Q: What surface does this minibinder cover on the ascorbate-specific PTS system EIIA component from Holdemania?

The target is: MEILKDIVDSKHYIFCEGFSDWTEAIKAAAAPLLAEGIIENTYVDAIIENVKEYGPYIIIAPEVAMPHSTLGGSGVHDTCISFMKTEKPVVFDPNDPTKNARLFFTLAATDNEKHLSNMVALAEFLLKEGAIEDLLKAKNADDLMKAHCKYSE

The starting binder is: QFRFLHNVVEIGAFSLKRALEKTNPELGKEADKIHQRVVNDPDLTNDELREIMKQLLDLFKRQ

Folding the sequences together gives this model.
Amino acid sequence: MEILKDIVDSKHYIFCEGFSDWTEAIKAAAAPLLAEGIIENTYVDAIIENVKEYGPYIIIAPEVAMPHSTLGGSGVHDTCISFMKTEKPVVFDPNDPTKNARLFFTLAATDNEKHLSNMVALAEFLLKEGAIEDLLKAKNADDLMKAHCKYSE
Amino acid sequence: QFRFLHNVVEIGAFSLKRALEKTNPELGKEADKIHQRVVNDPDLTNDELREIMKQLLDLFKRQ
């Protein structure tokens, strides 16, 4: 799995300043996939509704959000990952800074098996020592490709 | 040391349980047991967590 290379090749990336409202961050992170028709607005709405209902379950580590819905396939027409990095933390819970995020990996998958496979592949990449720190410093697609080359075997 | 893979596996198991609860209740119960195991055992190693993810993926192949 070549997560960062696929993100760069498909142009599924955003670098921006930040958001005062986490719902706007979720919408922005999904925007490249919406614009290409890979996902429908109903998928983005489902993510937001799940966070409202279950809390910010999409925060998988300090700094890192993995937006996804629990209903794989609904409103999704291809399987891919989109990337967003913000310069300022997006606050999901003002009483818990461990739920702040600057890295967003929006998961689109046409079924639940592909969803789980993408979660595993992403987790294995992000476990690599230094990977999160390099992504937090990234400013553009070239920096994403440098990270891809550095952490590839 | 942060429990990065533990959190991802927990989220994956939760998402699977939610997806199956209404369409295949027997597999939903299996996903729930896996989710509870991950929630209740903070000491799972990364190798154990990788094995649990294989179990979750195999569960989908059975539906």

A: It covers target loops bearing Tyr57, Ile60, His68 and Thr70, and a helical face running from Asn112 to Leu127. The binder, 63 residues long, meets them mainly with its first and third helices. Every structure and binding outcome here is computed, not measured.

Q: So if I introduce I11L into the binder, does binding go down?

A: No, it is predicted to hold steady. Ile11, in the first helix, rests against target Tyr57 and Ile60. Leucine keeps Tyr57 and trades Ile60 for target His68 and Met119, apparently an even exchange. The starting sequence remains the working design, against which each step is judged.

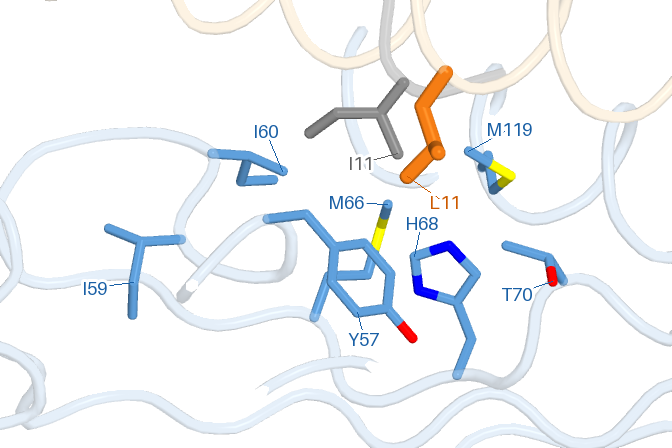
I11L near target Tyr57, Ile60, His68 and Met119, with the old side chain gray, the new one orange and target residues blue. Here and below, any dashes link polar atoms that lie close in one sampled model; the text follows the consensus of the predictions, so the two can differ.

Q: Does the R18W variant still hold onto the target as well as before?

A: Yes, just as well in the model. Arg18, in the first helix, lies against target Tyr54 and hydrogen-bonds to it, while tryptophan only grazes Tyr54 and Thr70. That bond seems dispensable. The mutation is not kept.

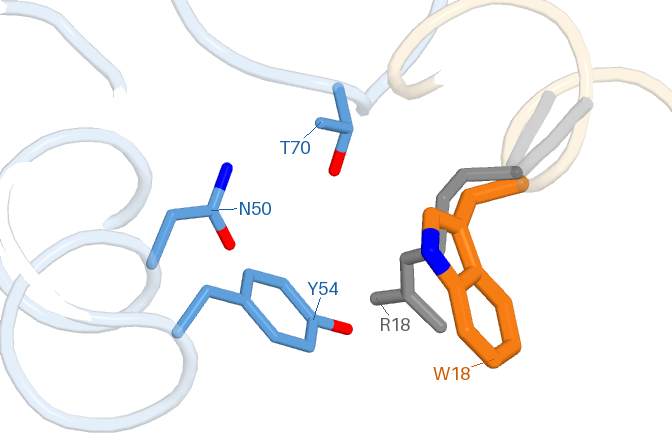
R18W beside target Tyr54 and Thr70.

Q: If F60H were made, would binding suffer?

A: No, it is expected to stay level. Phe60, in the third helix, touches target Asn112, Glu113 and Leu116. The more polar histidine retains only Asn112, and binder Phe4 loses target Ala123. These losses carry no evident cost, but Phe60 stays.

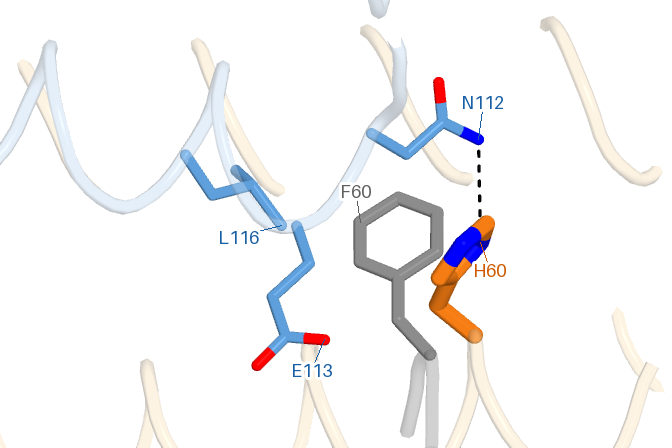
F60H beside target Asn112, Glu113 and Leu116.

Q: Should I expect F4R with V8L to boost binding?

A: No, expect a decline. In the first helix, Phe4 meets a hydrophobic patch of target Ile60, Ala61, Ala123, Leu126, Leu127 and Ile132, while Val8 meets Ile60, Met119 and Ala123. The variant cannot be placed reliably, so its contacts are unknown. A charge in that patch or crowding by leucine could be responsible. Neither is kept.

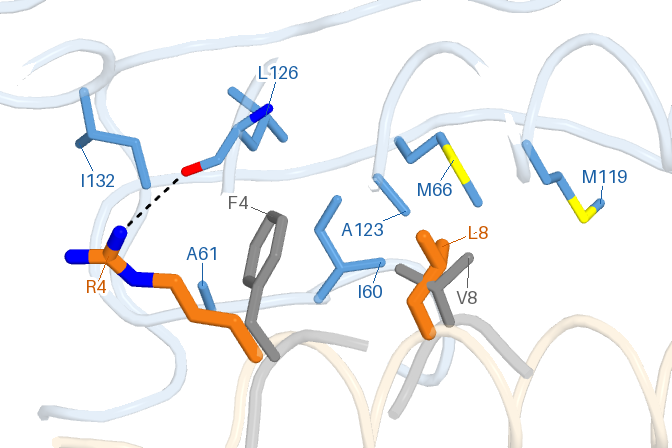
F4R and V8L near target Ile60, Met119, Ala123 and Leu126.

Q: Tell me plainly whether F2M helps or harms binding.

A: Neither, by the prediction. Phe2, in the binder's opening loop, leans on target Ala61 and Pro62, whereas methionine merely brushes Leu127. The ring's contacts appear to add little. The working design is unchanged.

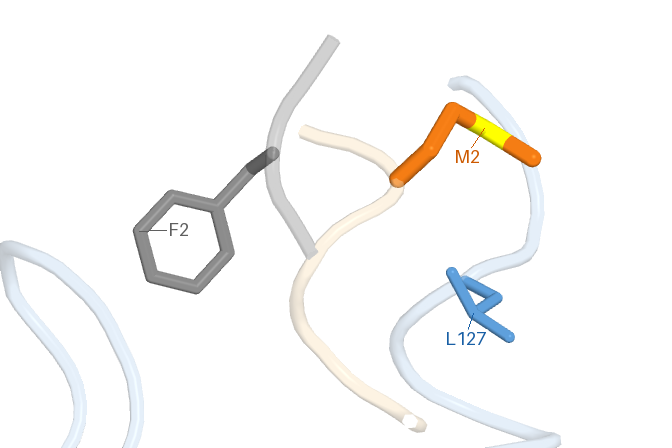
F2M near target Leu127, with the old binder laid onto the new pose.

Q: My colleague thinks I11F with L57S binds more poorly than the working design. Is that true?

A: No, predicted binding is comparable. Binder Phe11 keeps target Tyr57 and swaps Ile60 for His68. In the third helix, Leu57's packing against target Glu113 and Leu116 gives way to a serine hydrogen bond with Glu113. Gains may offset losses, and neither mutation is adopted.

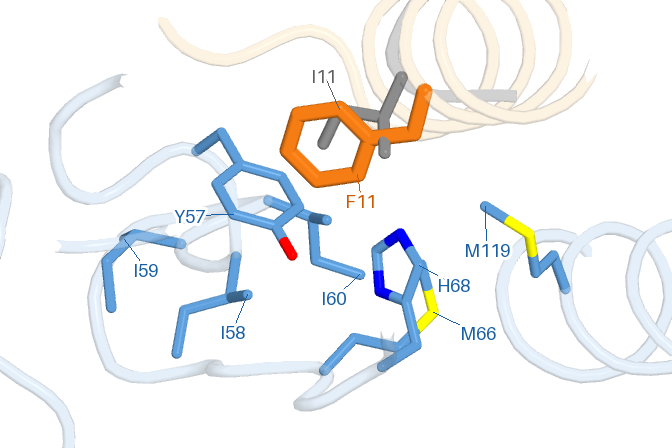
I11F among target Tyr57, Ile60 and His68.

Q: If I introduce L5W, does binding go down?

A: No, computed binding holds steady. Leu5, in the first helix, hardly reaches target Ala123 and Leu127. The larger tryptophan covers both, plus Val120 and Glu124. The contacts don't explain why this brings no gain. Leu5 stays.

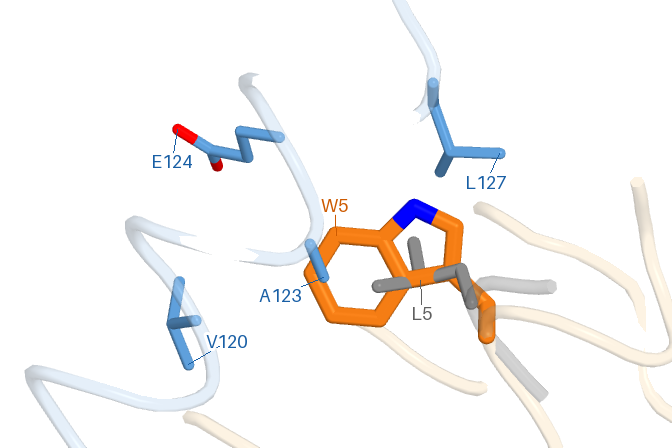
L5W beside target Val120, Ala123, Glu124 and Leu127.

Q: Does a variant with F14N and L57I hold on as well as before?

A: Yes, equally well in the prediction. Phe14, in the first helix, contacts target Tyr54 and Thr70, while the smaller asparagine finds no lasting partner. Binder Ile57 touches target Glu113 and Leu116, as leucine does. The pair is set aside.

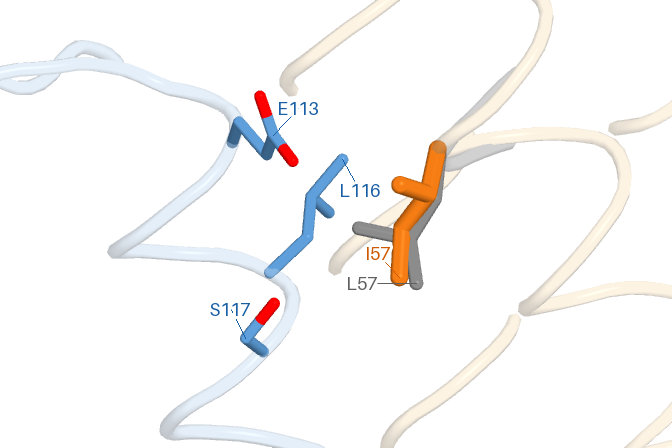
L57I beside target Glu113, Leu116 and Ser117.

Q: If A19N and L57I were made together, would binding suffer?

A: No, predicted binding would actually improve. Ala19, in the first helix, only skims target Thr70 and Asn112. The longer, polar asparagine hydrogen-bonds to Asn112 and touches target Leu71, and binder Leu16 now also meets Asn112. Binder Ile57 keeps leucine's partners. The new contacts suggest Asn19 matters, though it is not tested alone. Both mutations enter the working design.

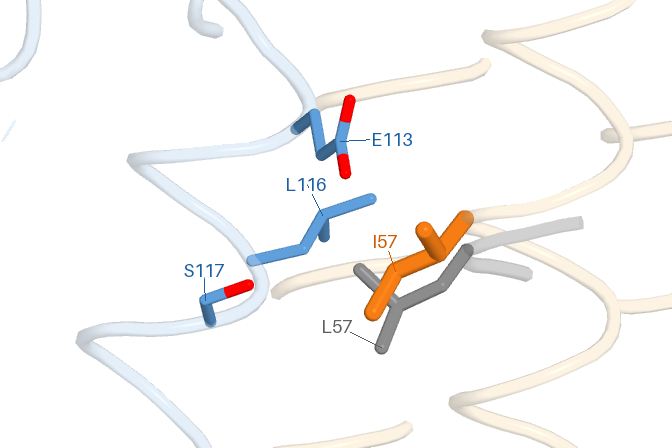
L57I with target Glu113, Leu116 and Ser117.

Q: Should I expect F4I with I57K to boost binding?

A: Yes, a large boost is predicted. Binder Phe4 at this point touches target Ala61, Leu127 and Ile132. Isoleucine gives up Ile132 but adds Ala123 and Leu126, perhaps fitting the helical face more snugly. Binder Lys57 keeps target Leu116, leaves Glu113 and hydrogen-bonds to Ser117. The credit cannot be divided, and both are carried forward.

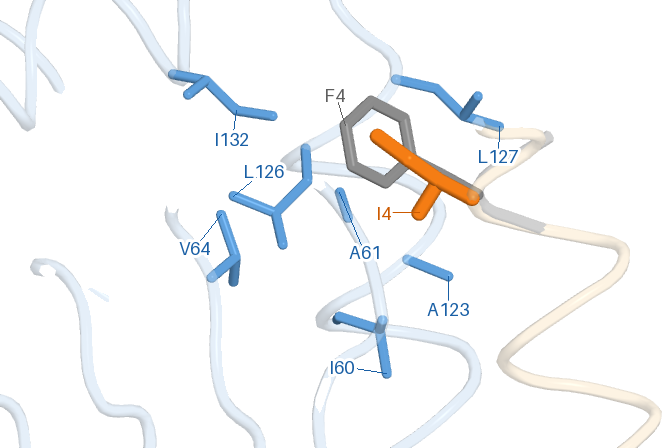
F4I among target Ala61, Ala123, Leu126, Leu127 and Ile132.

Q: Plainly, does Q1S help or harm?

A: Neither, in the model. At the binder's tip, neither glutamine nor serine stays in touch with the target, so there is probably little to change. Gln1 remains.

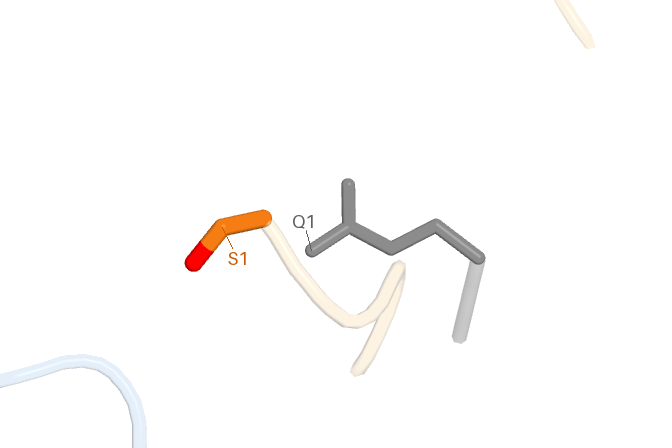
Q1S with the old binder laid onto the new pose and no target residue close enough to draw.

Q: Is my colleague correct that L5Y with F60E weakens binding?

A: No, modelled binding is comparable. Binder Leu5 touches target Leu127, and tyrosine adds Ala123 and Glu124, hydrogen-bonding to the latter. Binder Glu60 keeps phenylalanine's current partners, target Asn112 and Glu113, and hydrogen-bonds to Asn112. Binder Ile11 and Lys57 gain packing with target Met66 and Ser117, respectively. The new bonds may only replace bonds to water. Neither mutation is kept.

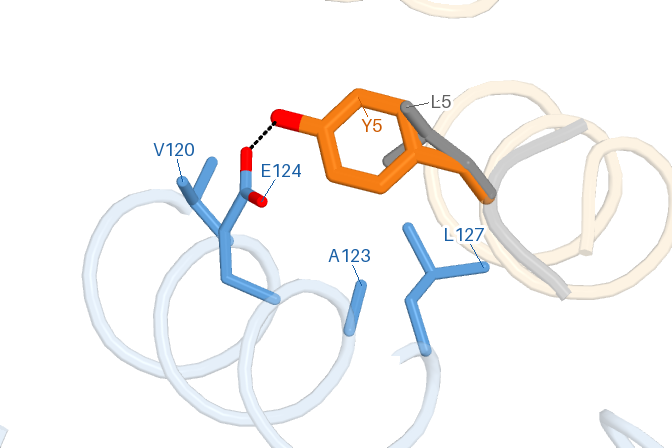
L5Y beside target Ala123, Glu124 and Leu127.

Q: So if I introduce V8E, does binding go down?

A: Yes, predicted binding drops sharply. Binder Val8 sits against target Ile60, Met119 and Ala123. Glutamate touches them all and adds Met66, but these nonpolar neighbors probably cannot repay the cost of stripping water from its charge. Val8 stays.

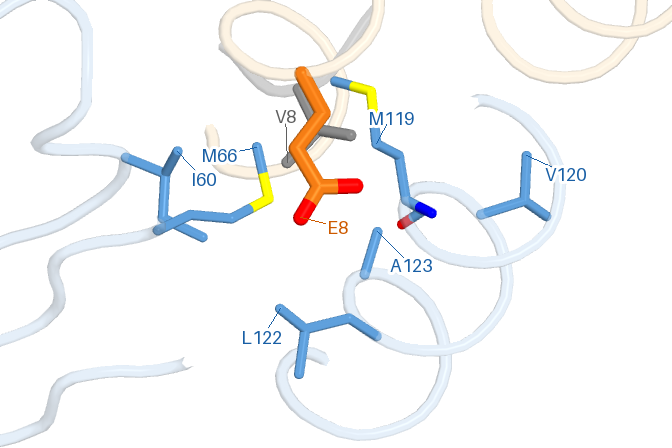
V8E among target Ile60, Met66, Met119 and Ala123.

Q: Does the S15T variant still hold on as well?

A: Yes, and even better, according to the prediction. Ser15, in the first helix, hydrogen-bonds to target His68 and touches Thr70. Threonine does both and, with an extra methyl group, also packs against His68. Binder Asn19 gains a hydrogen bond to the target Thr70 backbone, and binder Lys57 settles against target Ser117. A closer overall fit may explain the gain. Thr15 joins the working design.

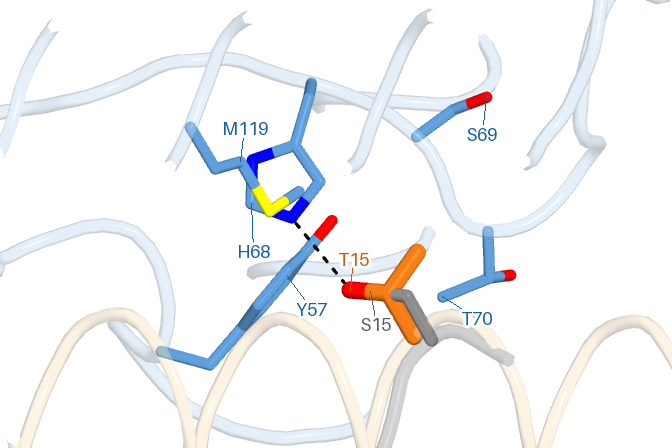
S15T beside target His68 and Thr70.

Q: If Q1S were made on this working design, would binding suffer?

A: No, it is predicted to hold steady. Binder position 1 again has no stable partner with either side chain. Binder Phe2 loses target Ala61 without apparent cost. Gln1 is retained.

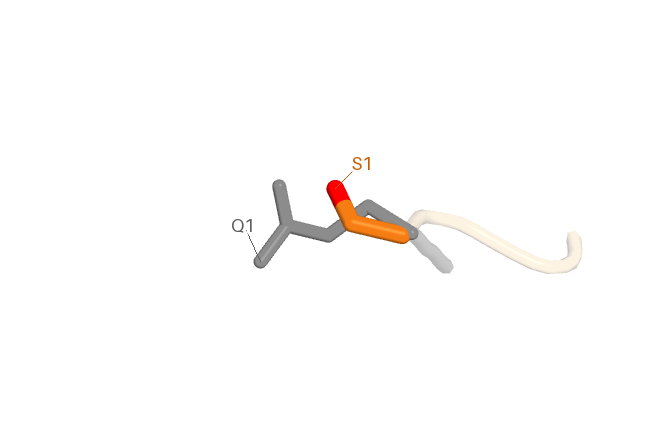
Q1S, with no target residue near enough to draw.

Q: Should I expect L16S to boost binding?

A: Yes, the model favors a boost. Leu16, in the first helix, touches target Asn112, while serine scarcely reaches Leu116. Binder Lys61 gains target Glu113, but binder Thr15 loses both its hydrogen bond and its packing with target His68. A smaller side chain may let the helices settle differently, though the contacts don't clearly explain the gain. Ser16 is carried forward.

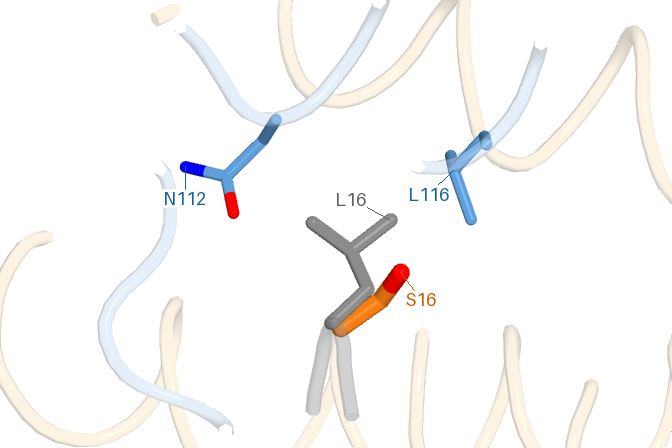
L16S near target Asn112 and Leu116.

Q: Tell me plainly whether K57M helps or harms.

A: Neither, as computed. Methionine gives up binder Lys57's hydrogen bond to target Ser117 but lies along Glu113, Leu116 and Ser117. Packing by a long side chain may make up for the bond. Lys57 stays.

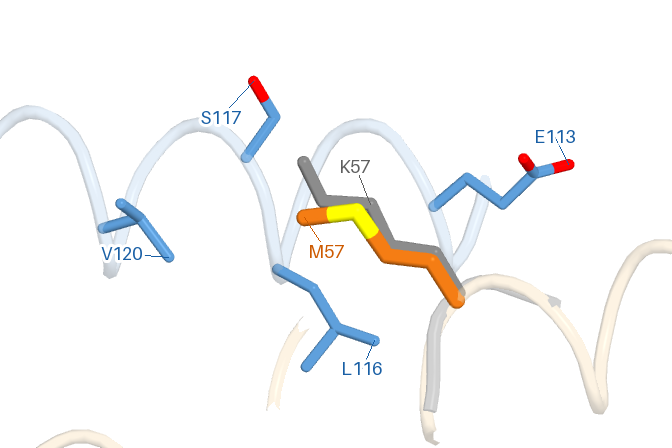
K57M beside target Glu113, Leu116 and Ser117.

Q: My colleague suspects R18N with M53I binds more poorly. What is your opinion?

A: Expected binding is comparable. Binder Arg18 now rests on target Tyr54 and Thr70, and asparagine keeps Thr70 while hydrogen-bonding to Tyr54. In the third helix, Ile53 covers target Leu116 and Val120 as methionine does, and binder Leu56 gains Leu116. Much the same surface stays covered, and neither mutation is adopted.

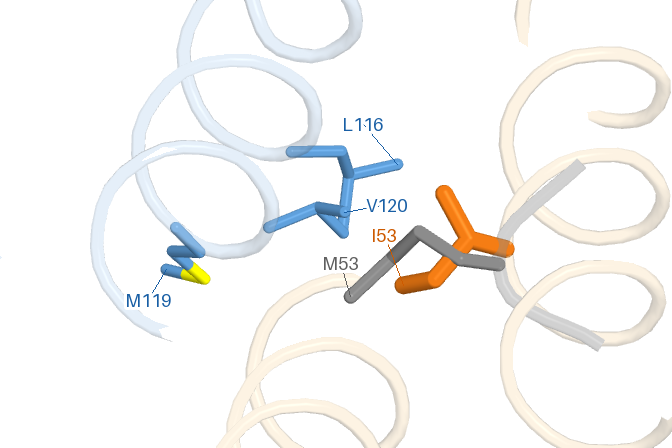
M53I beside target Leu116, Met119 and Val120.

Q: If I introduce I4M and R18L, does binding go down?

A: No, it stays level in the prediction. Binder Ile4 touches target Ala61, Ala123 and Leu126, and methionine, also nonpolar, trades Ala61 for Ile60 and Leu127. Binder Leu18 meets target Tyr54 and Thr70 as arginine does, suggesting that no charge is needed there. Neither is kept.

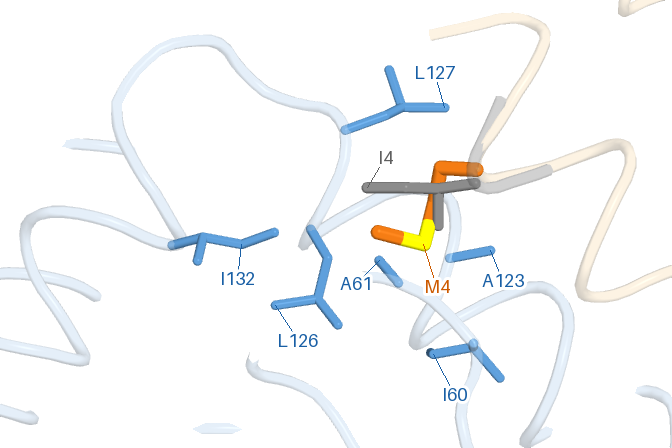
I4M among target Ile60, Ala61, Ala123, Leu126 and Leu127.

Q: Which design ranks best overall?

A: The one carrying F4I, S15T, L16S, A19N and L57K. It is predicted to bind far better than the start, with a confidently modelled interface.

Its sequence is: QFRILHNVVEIGAFTSKRNLEKTNPELGKEADKIHQRVVNDPDLTNDELREIMKQLKDLFKRQ

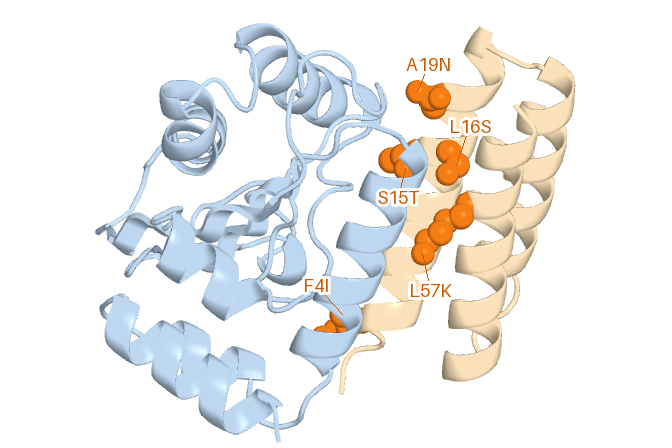
The final complex, with the target pale blue, the binder pale orange and side chains that differ from the start as orange spheres.

Q: What does this target want from a binder?

A: The predictions favor nonpolar side chains at binder positions 4, 8 and 11, facing the patch formed by target Tyr57, Ile60, Ala61, Met119, Ala123 and Leu126. Isoleucine or methionine appears to suit position 4 and valine position 8, while 11 accepts several hydrophobic shapes.

Further along the first helix, they favor compact polar residues: threonine at 15 against target Thr70, serine at 16, and probably asparagine at 19, bridging the target's Thr70 backbone and Asn112. In the third helix, a hydrophobic residue at 53 covers target Leu116 and Val120, and lysine or methionine at 57 reaches Leu116 and Ser117. Binder Asn7 hydrogen-bonds to the target Ile60 backbone, and binder Arg50 forms a salt bridge with target Glu124, though no step tests either.

The predictions argue against charge in the hydrophobic patch, clearly at binder position 8 and possibly at 4. They also give no reward for extra bulk at position 5, so they favor matching the local chemistry over simply adding contacts.